# Side-chain swaps in a nanobody against a CinA C-terminal domain-containing protein

An aspartate projects from a helix of the target, a CinA C-terminal domain-containing protein from Pseudomonadota, next to a patch of leucine and proline side chains. A 116-residue nanobody is modelled against this partly acidic, partly hydrophobic site. All structures and binding effects described here come from computation, and none has been measured.

Target sequence: MQSVEQVVSFLEKYQLSLVTAESCTGGMMASLLAGVPGCGAVLDRGYVAYSPEAKQQCLGVDPGTIARYGLTSEEVAREMALGALDNSEANVALANTGLAEAEGEMDGLVCFACAMLMDGEPWVVSEHLRFDGERNQVREAAARHGLLQLPYYYERLRQAVAAKLPIEAAGG

Starting nanobody: EVQLVESGGGLVQAGGSLRLSCAASGSIPSFILVGWYRQAPGKQRVVVASILRNGRAFYSNSVKGRFTISRDNAKNTVYLQMNSLKPEDTAVYYCWLFRSVDDQYWGQGTQVTVSS

This is the structural model for those sequences.
Amino acid sequence: MQSVEQVVSFLEKYQLSLVTAESCTGGMMASLLAGVPGCGAVLDRGYVAYSPEAKQQCLGVDPGTIARYGLTSEEVAREMALGALDNSEANVALANTGLAEAEGEMDGLVCFACAMLMDGEPWVVSEHLRFDGERNQVREAAARHGLLQLPYYYERLRQAVAAKLPIEAAGG
Amino acid sequence: EVQLVESGGGLVQAGGSLRLSCAASGSIPSFILVGWYRQAPGKQRVVVASILRNGRAFYSNSVKGRFTISRDNAKNTVYLQMNSLKPEDTAVYYCWLFRSVDDQYWGQGTQVTVSS
Repeated sequence: MQSVEQVVSFLEKYQLSLVTAESCTGGMMASLLAGVPGCGAVLDRGYVAYSPEAKQQCLGVDPGTIARYGLTSEEVAREMALGALDNSEANVALANTGLAEAEGEMDGLVCFACAMLMDGEPWVVSEHLRFDGERNQVREAAARHGLLQLPYYYERLRQAVAAKLPIEAAGG
Repeated sequence: EVQLVESGGGLVQAGGSLRLSCAASGSIPSFILVGWYRQAPGKQRVVVASILRNGRAFYSNSVKGRFTISRDNAKNTVYLQMNSLKPEDTAVYYCWLFRSVDDQYWGQGTQVTVSS
């Protein structure tokens, strides 16, 4: 069974320094990590950015991306993760953007992204899930989900890098 | 929309230096990461160096210690200072500007030839 302690051990094992970028989870991903003794070796910093303006100013999220895809989108989550890397000393970023409480199909929808610079190239994975429950149950479940998925996101990123093989037709 | 002007390539003797530059103009977004790739004859295009908006730089092992990447965010320009050049550095060098997975730009390429 995965735990936040195992996530810290994972980060230590792979010499990863994490930055977080959170919307509706309100810093809870960073807080869960901070609850583990020794987290200072693996947690660089955390950003909490609710408003579109905060995402733009703190994390460099493009206003065009927000306008085109909405605040709760994998596209915005990916830019939050990349912006967190740009504004930190970390080598891996984990971001979320979501609606812990909303009308209709958007209720409990949270988008996640994980980003790394591998050999100087940006690698990003993302997903979205809908969480059941009242507002704070959604926030807690989303924060735990994001952290517990880190080893899986990292493995997906590692596999993508390894599959990048000798001949690639690059556009001009 | 976005226009790239690369300069600084050419022919140089081994041990020499070149400085590449790439300036972006037009309707330019803020690029999170900018850099240089190169493609030697018969090889795939590979990253040489990249640099985040905050100035944190990355280098391939083959150029580390010899090349220096920098950027001027106000001018939307990226530079590659190439010192101690070797014949193995002979390639077409491409400027690369990255805002997001779906929003990247490539230069036309500039030839660098290092003679022995």

Numbering runs sequentially along each chain, without an antibody scheme. At the start, the nanobody's CDR2 grips that aspartate, D86, while CDR1 and CDR3 cover the target's L82 and strand residue P122. Framework residues meet the target's E121 and P166. Every swap is in the nanobody, and each trial is built on and compared with the current lead, initially the starting design.

## 1. N54S/W96Y/R99K

With N54S/W96Y/R99K, the modelled interaction gets stronger. In CDR2, S54 keeps the asparagine's backbone-mediated hydrogen bonds with target D86 and adds one to the acidic side chain, for which a small hydroxyl is well suited. In CDR3, Y96 gives up the tryptophan's contact with target P122, and K99 retains a salt bridge to D62 but loses E79. The nanobody's R53 and R56 also stop packing against D86 and E89, respectively. The new hydrogen bond may outweigh these losses, but no swap is tested alone. All three are carried forward.

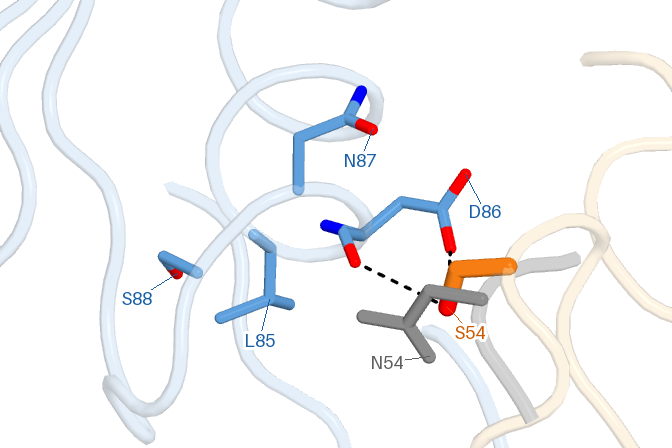
N54S beside target L85, D86, N87 and S88, with the old side chain gray, the new one orange and target residues blue. Here and below, any dashes link polar atoms that lie close in one sampled model; the text goes by what most predictions agree on, which may be fewer bonds.

## 2. F58D/D102W

F58D/D102W ranks far lower, and no reliable binding pose emerges. In the current lead, F58 of CDR2 lies against target L117 and G120, while D102 of CDR3 only grazes Y69 and R78. Aspartate would put a charge on a nonpolar surface, and tryptophan would add bulk where there was an acid near an arginine. Either could be responsible.

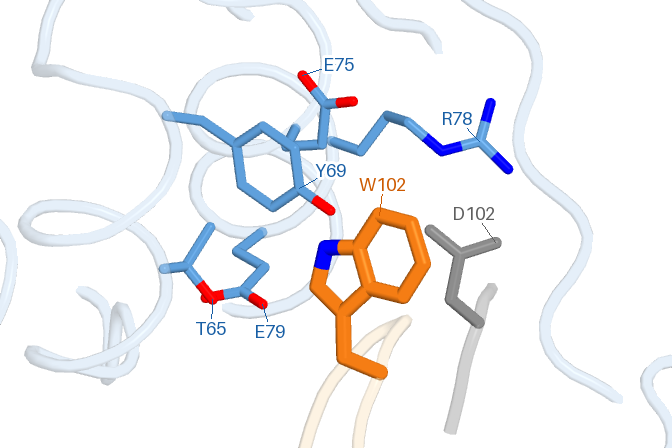
D102W with target T65, Y69, E75, R78 and E79.

## 3. F98Y

F98Y is predicted to diminish binding sharply, leaving the complex without a dependable model. The phenylalanine, in CDR3, nestles among target L82, P122 and I167. Tyrosine differs only by a hydroxyl, which suggests that this hydrophobic spot has little room for extra length or polarity.

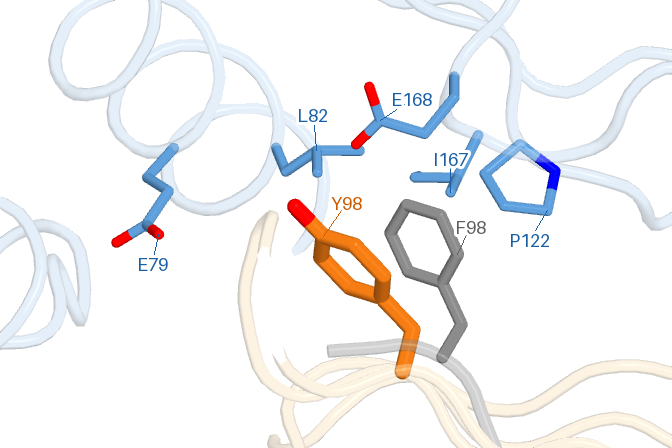
F98Y with target E79, L82, P122, I167 and E168.

## 4. L33I

The CDR1 swap L33I is computed to be unfavorable. Leucine and isoleucine both rest against target P122, so the contacts do not explain the decline. Branching closer to the backbone may fit less well, and L33 stays.

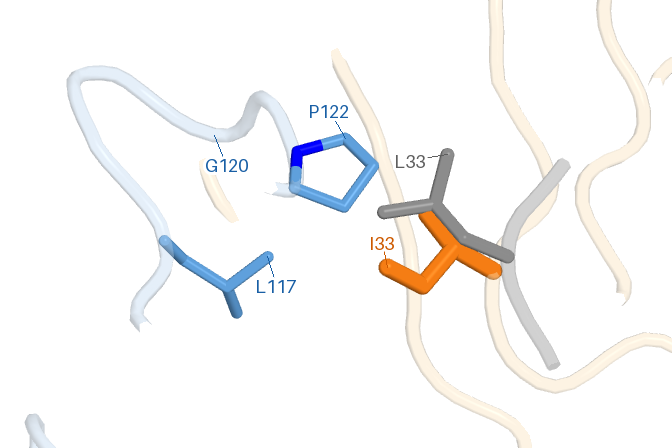
L33I with target L117, G120 and P122.

## 5. S50T/L52Y/F98P

S50T/L52Y/F98P is far inferior by the score, and the nanobody cannot be placed with confidence. In the lead's CDR2, S50 hydrogen-bonds to the backbone of target G120, and L52 sits against D86 and L117. The swaps enlarge both side chains, while proline removes the CDR3 ring that covers target L82, P122 and I167. Crowding and lost packing are both plausible causes.

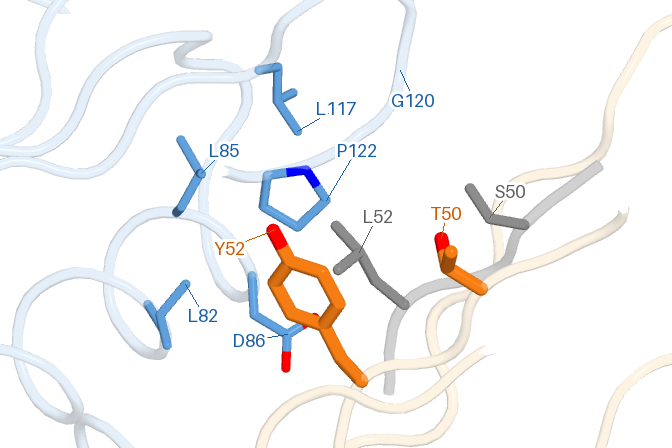
L52Y and S50T with target L82, L85, D86, L117, G120 and P122.

## 6. L52N

L52N makes the modelled interaction much weaker, with no trustworthy pose. Asparagine is close to leucine in size but offers a polar amide where the leucine touches target D86 and L117. The likely loss is hydrophobic contact with L117, which the chance of a hydrogen bond to D86 apparently cannot replace.

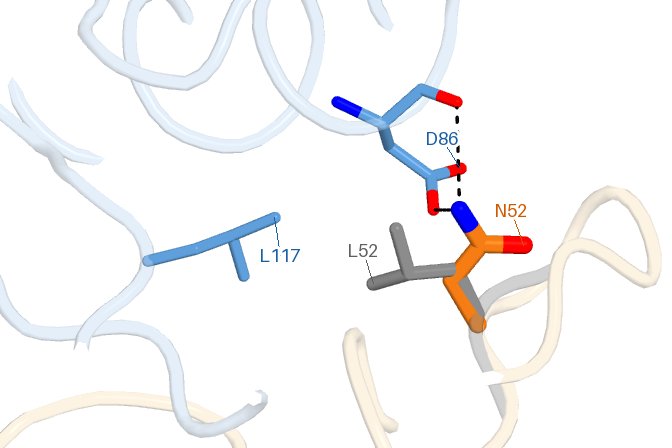
L52N with target D86 and L117.

## 7. R53A/F58L

The CDR2 pair R53A/F58L ranks lower. Previously, R53 formed a salt bridge with target D86 and F58 covered L117 and G120. The nanobody now adopts a different pose: A53 hydrogen-bonds through its backbone to target E121 and touches P122, while L58 meets P166 and A169. Removing a charge and an aromatic ring together may loosen the original arrangement, and the pair is not retained.

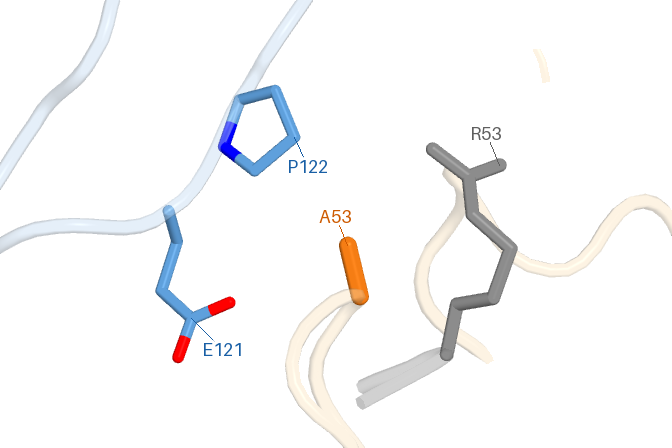
R53A with target E121 and P122, the old binder laid onto the new pose.

## 8. F58N/F98W

F58N/F98W is computed to be highly unfavorable and yields no credible complex. Asparagine replaces the CDR2 ring over target L117 and G120 with a small polar group, and tryptophan brings a larger ring to CDR3's place among L82, P122 and I167. Crowding at 98 would agree with trial 3, although the swap at 58 could matter as much.

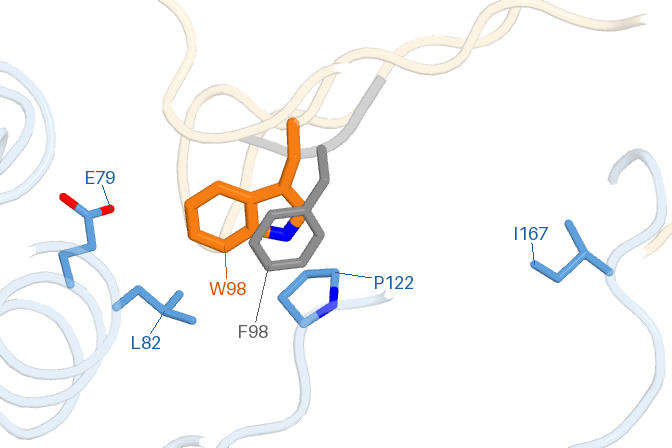
F98W with target E79, L82, P122 and I167.

## 9. S54Y/S100R

Predicted binding falls steeply with S54Y/S100R. In a shifted pose, Y54 of CDR2 leans on target D86 and N87 but makes none of the serine's hydrogen bonds. In CDR3, S100 scarcely reached target E79, whereas R100 forms salt bridges with both D62 and E79. The nanobody's R56 also regains contact with E89. These gains do not rescue the design, perhaps because the bulky tyrosine disrupts the hold on D86.

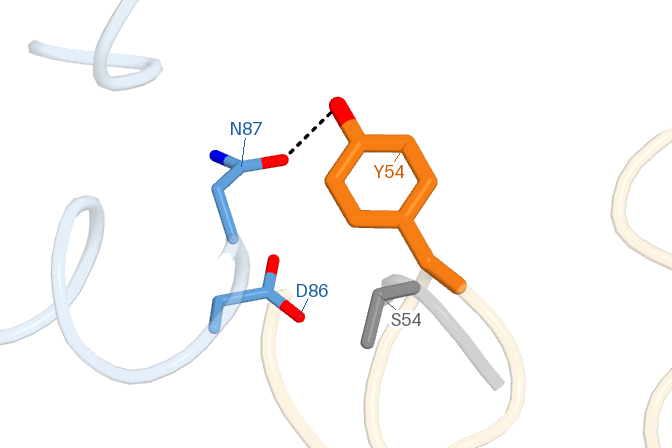
S54Y with target D86 and N87.

## 10. L33E/L52Q/R56I

L33E/L52Q/R56I ranks far below the current lead, and its pose is unresolved. The leucines that meet target P122 and L117, in CDR1 and CDR2, become charged and polar, respectively. Isoleucine's side chain cannot reproduce the hydrogen bonds from R56 of CDR2 to the backbone of target L85, S88 and A90. Each swap looks mismatched to its surroundings, so the cost cannot be assigned to one.

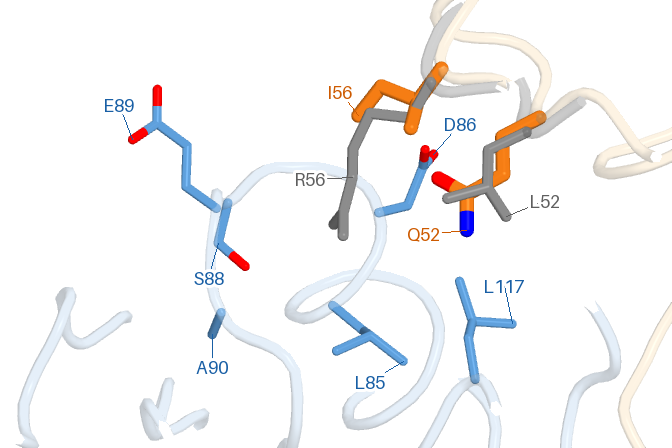
R56I and L52Q with target L85, D86, S88, E89, A90 and L117, the variant laid onto the earlier design's pose.

## 11. R53N/Q104V

By the score, R53N/Q104V is markedly inferior, and no convincing binding mode is found. Neutral asparagine cannot keep the salt bridge from CDR2 to target D86, while Q104 in CDR3 had only brushed I167. Arginine 53 is the more obvious suspect, given trial 7, but neither trial isolates it.

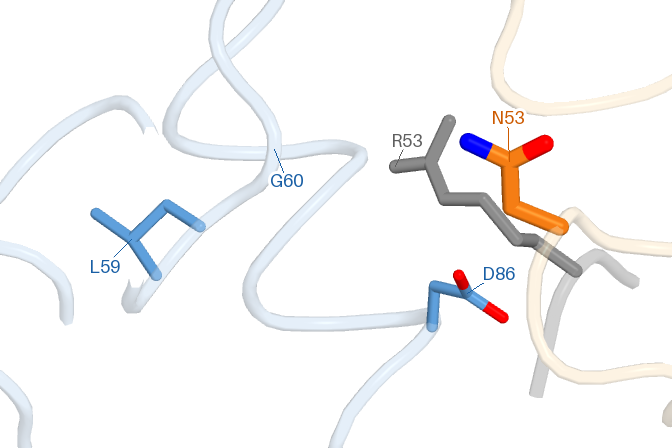
R53N with target L59, G60 and D86.

## 12. R56K

R56K is predicted to boost binding. The CDR2 arginine hydrogen-bonded to the backbone of target L85, S88 and A90. Lysine keeps L85 and S88, trades A90 for the backbone of D86, and also lies against that aspartate. Its compact ammonium group may suit the carbonyls at the end of this helix better than a broad guanidinium.

Elsewhere in the nanobody, S54 stops packing against D86 and R53 loses its salt bridge, so that bridge appears dispensable here. The variant becomes the current lead.

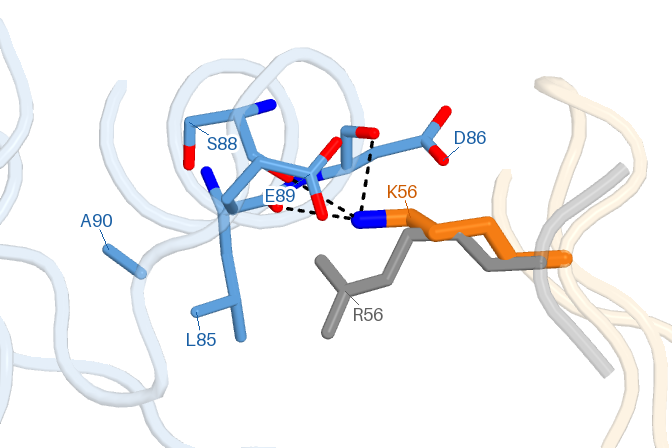
R56K with target L85, D86, S88, E89 and A90.

## 13. L33N/F98E

The modelled interaction weakens greatly with L33N/F98E, and no pose is well supported. L33 of CDR1 and F98 of CDR3 both cover target P122, with F98 also reaching L82. An amide and a carboxylate would be costly to bury there, and the glutamate might also be repelled by this acidic site.

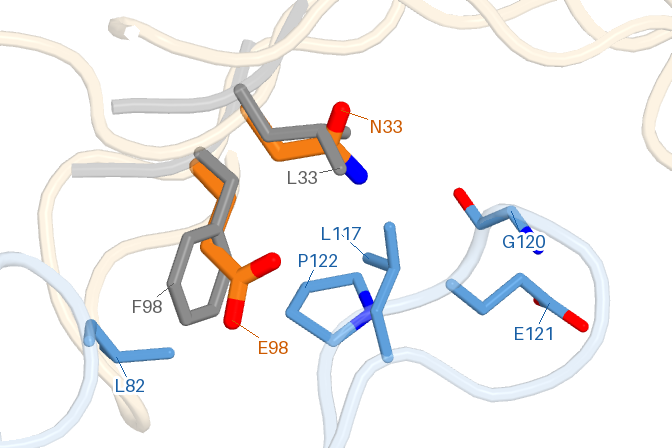
F98E and L33N with target L82, L117, G120, E121 and P122, the variant laid onto the earlier design's pose.

## 14. I32F/F58Y

I32F/F58Y ranks higher. The partners are unchanged: position 32 in CDR1 meets target L82 and D86, and position 58 in CDR2, as in the current lead, meets loop residues D119 and G120. Phenylalanine may cover the helix more fully, and tyrosine keeps a flat ring against the loop, but the contacts do not show which helps. Both swaps are carried forward.

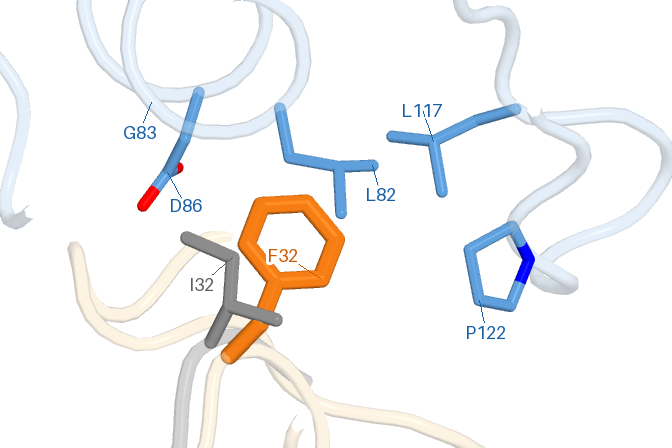
I32F with target L82, G83, D86, L117 and P122.

## 15. L52D

L52D is computed to be strongly unfavorable, with no reliable placement of the nanobody. The CDR2 leucine lies against target D86 and L117, so aspartate would sacrifice hydrophobic contact and set one acid beside another. Since neutral asparagine also fares badly, charge repulsion is probably only part of the cause.

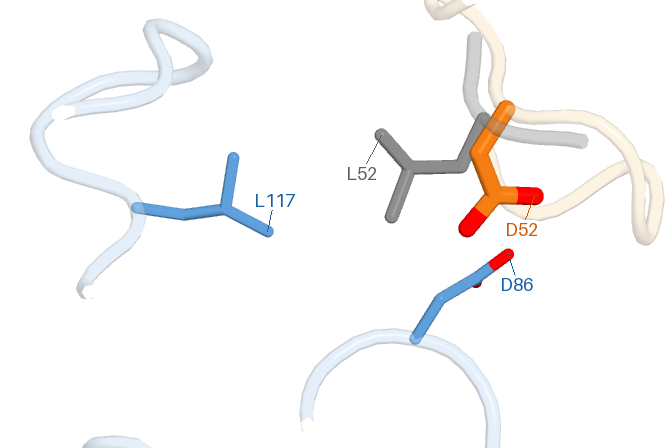
L52D with target D86 and L117, the variant laid onto the earlier design's pose.

## What the predictions favor

The best design is that of trial 14, which carries I32F/N54S/R56K/F58Y/W96Y/R99K. It ranks far higher than the start, and its interface is predicted with confidence.

Final nanobody: EVQLVESGGGLVQAGGSLRLSCAASGSIPSFFLVGWYRQAPGKQRVVVASILRSGKAYYSNSVKGRFTISRDNAKNTVYLQMNSLKPEDTAVYYCYLFKSVDDQYWGQGTQVTVSS

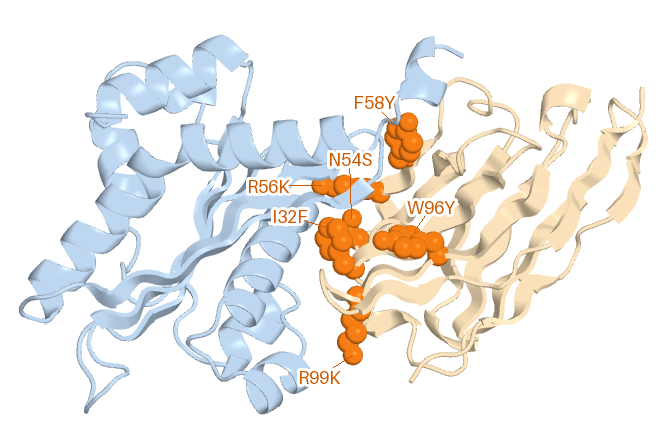
The whole final complex, with the target pale blue, the nanobody pale orange and side chains that differ from the start as orange spheres.

Around target D86, the predictions favor hydrogen-bond donors: a small serine at nanobody position 54, and a lysine at 56 reaching the backbone of D86 and S88. The hydrophobic patch calls for closely fitting nonpolar side chains, with L33 on target P122, L52 on L117, and F98 on L82 and P122. Aromatic rings at 32 and 58, supported only as a pair, cover L82 and the D119–G120 loop.

The remaining contacts lack individual tests. The nanobody's Y37 and V47 meet target E121, Q44 meets P166, S50 bonds to the backbone of G120, and V101 touches R78 and V124. K99 pairs with target D62, and D102 with R78, though D102 also lies near the like-charged E75.

The clearest things to avoid are polar or acidic residues at 52, an added hydroxyl at 98 and isoleucine at 33. Combined swaps also caution against bulk at 54, losing the ring at 58 and replacing R53. Overall, the predictions favor a snug hydrophobic center and precise hydrogen bonding around D86 over extra salt bridges at the rim.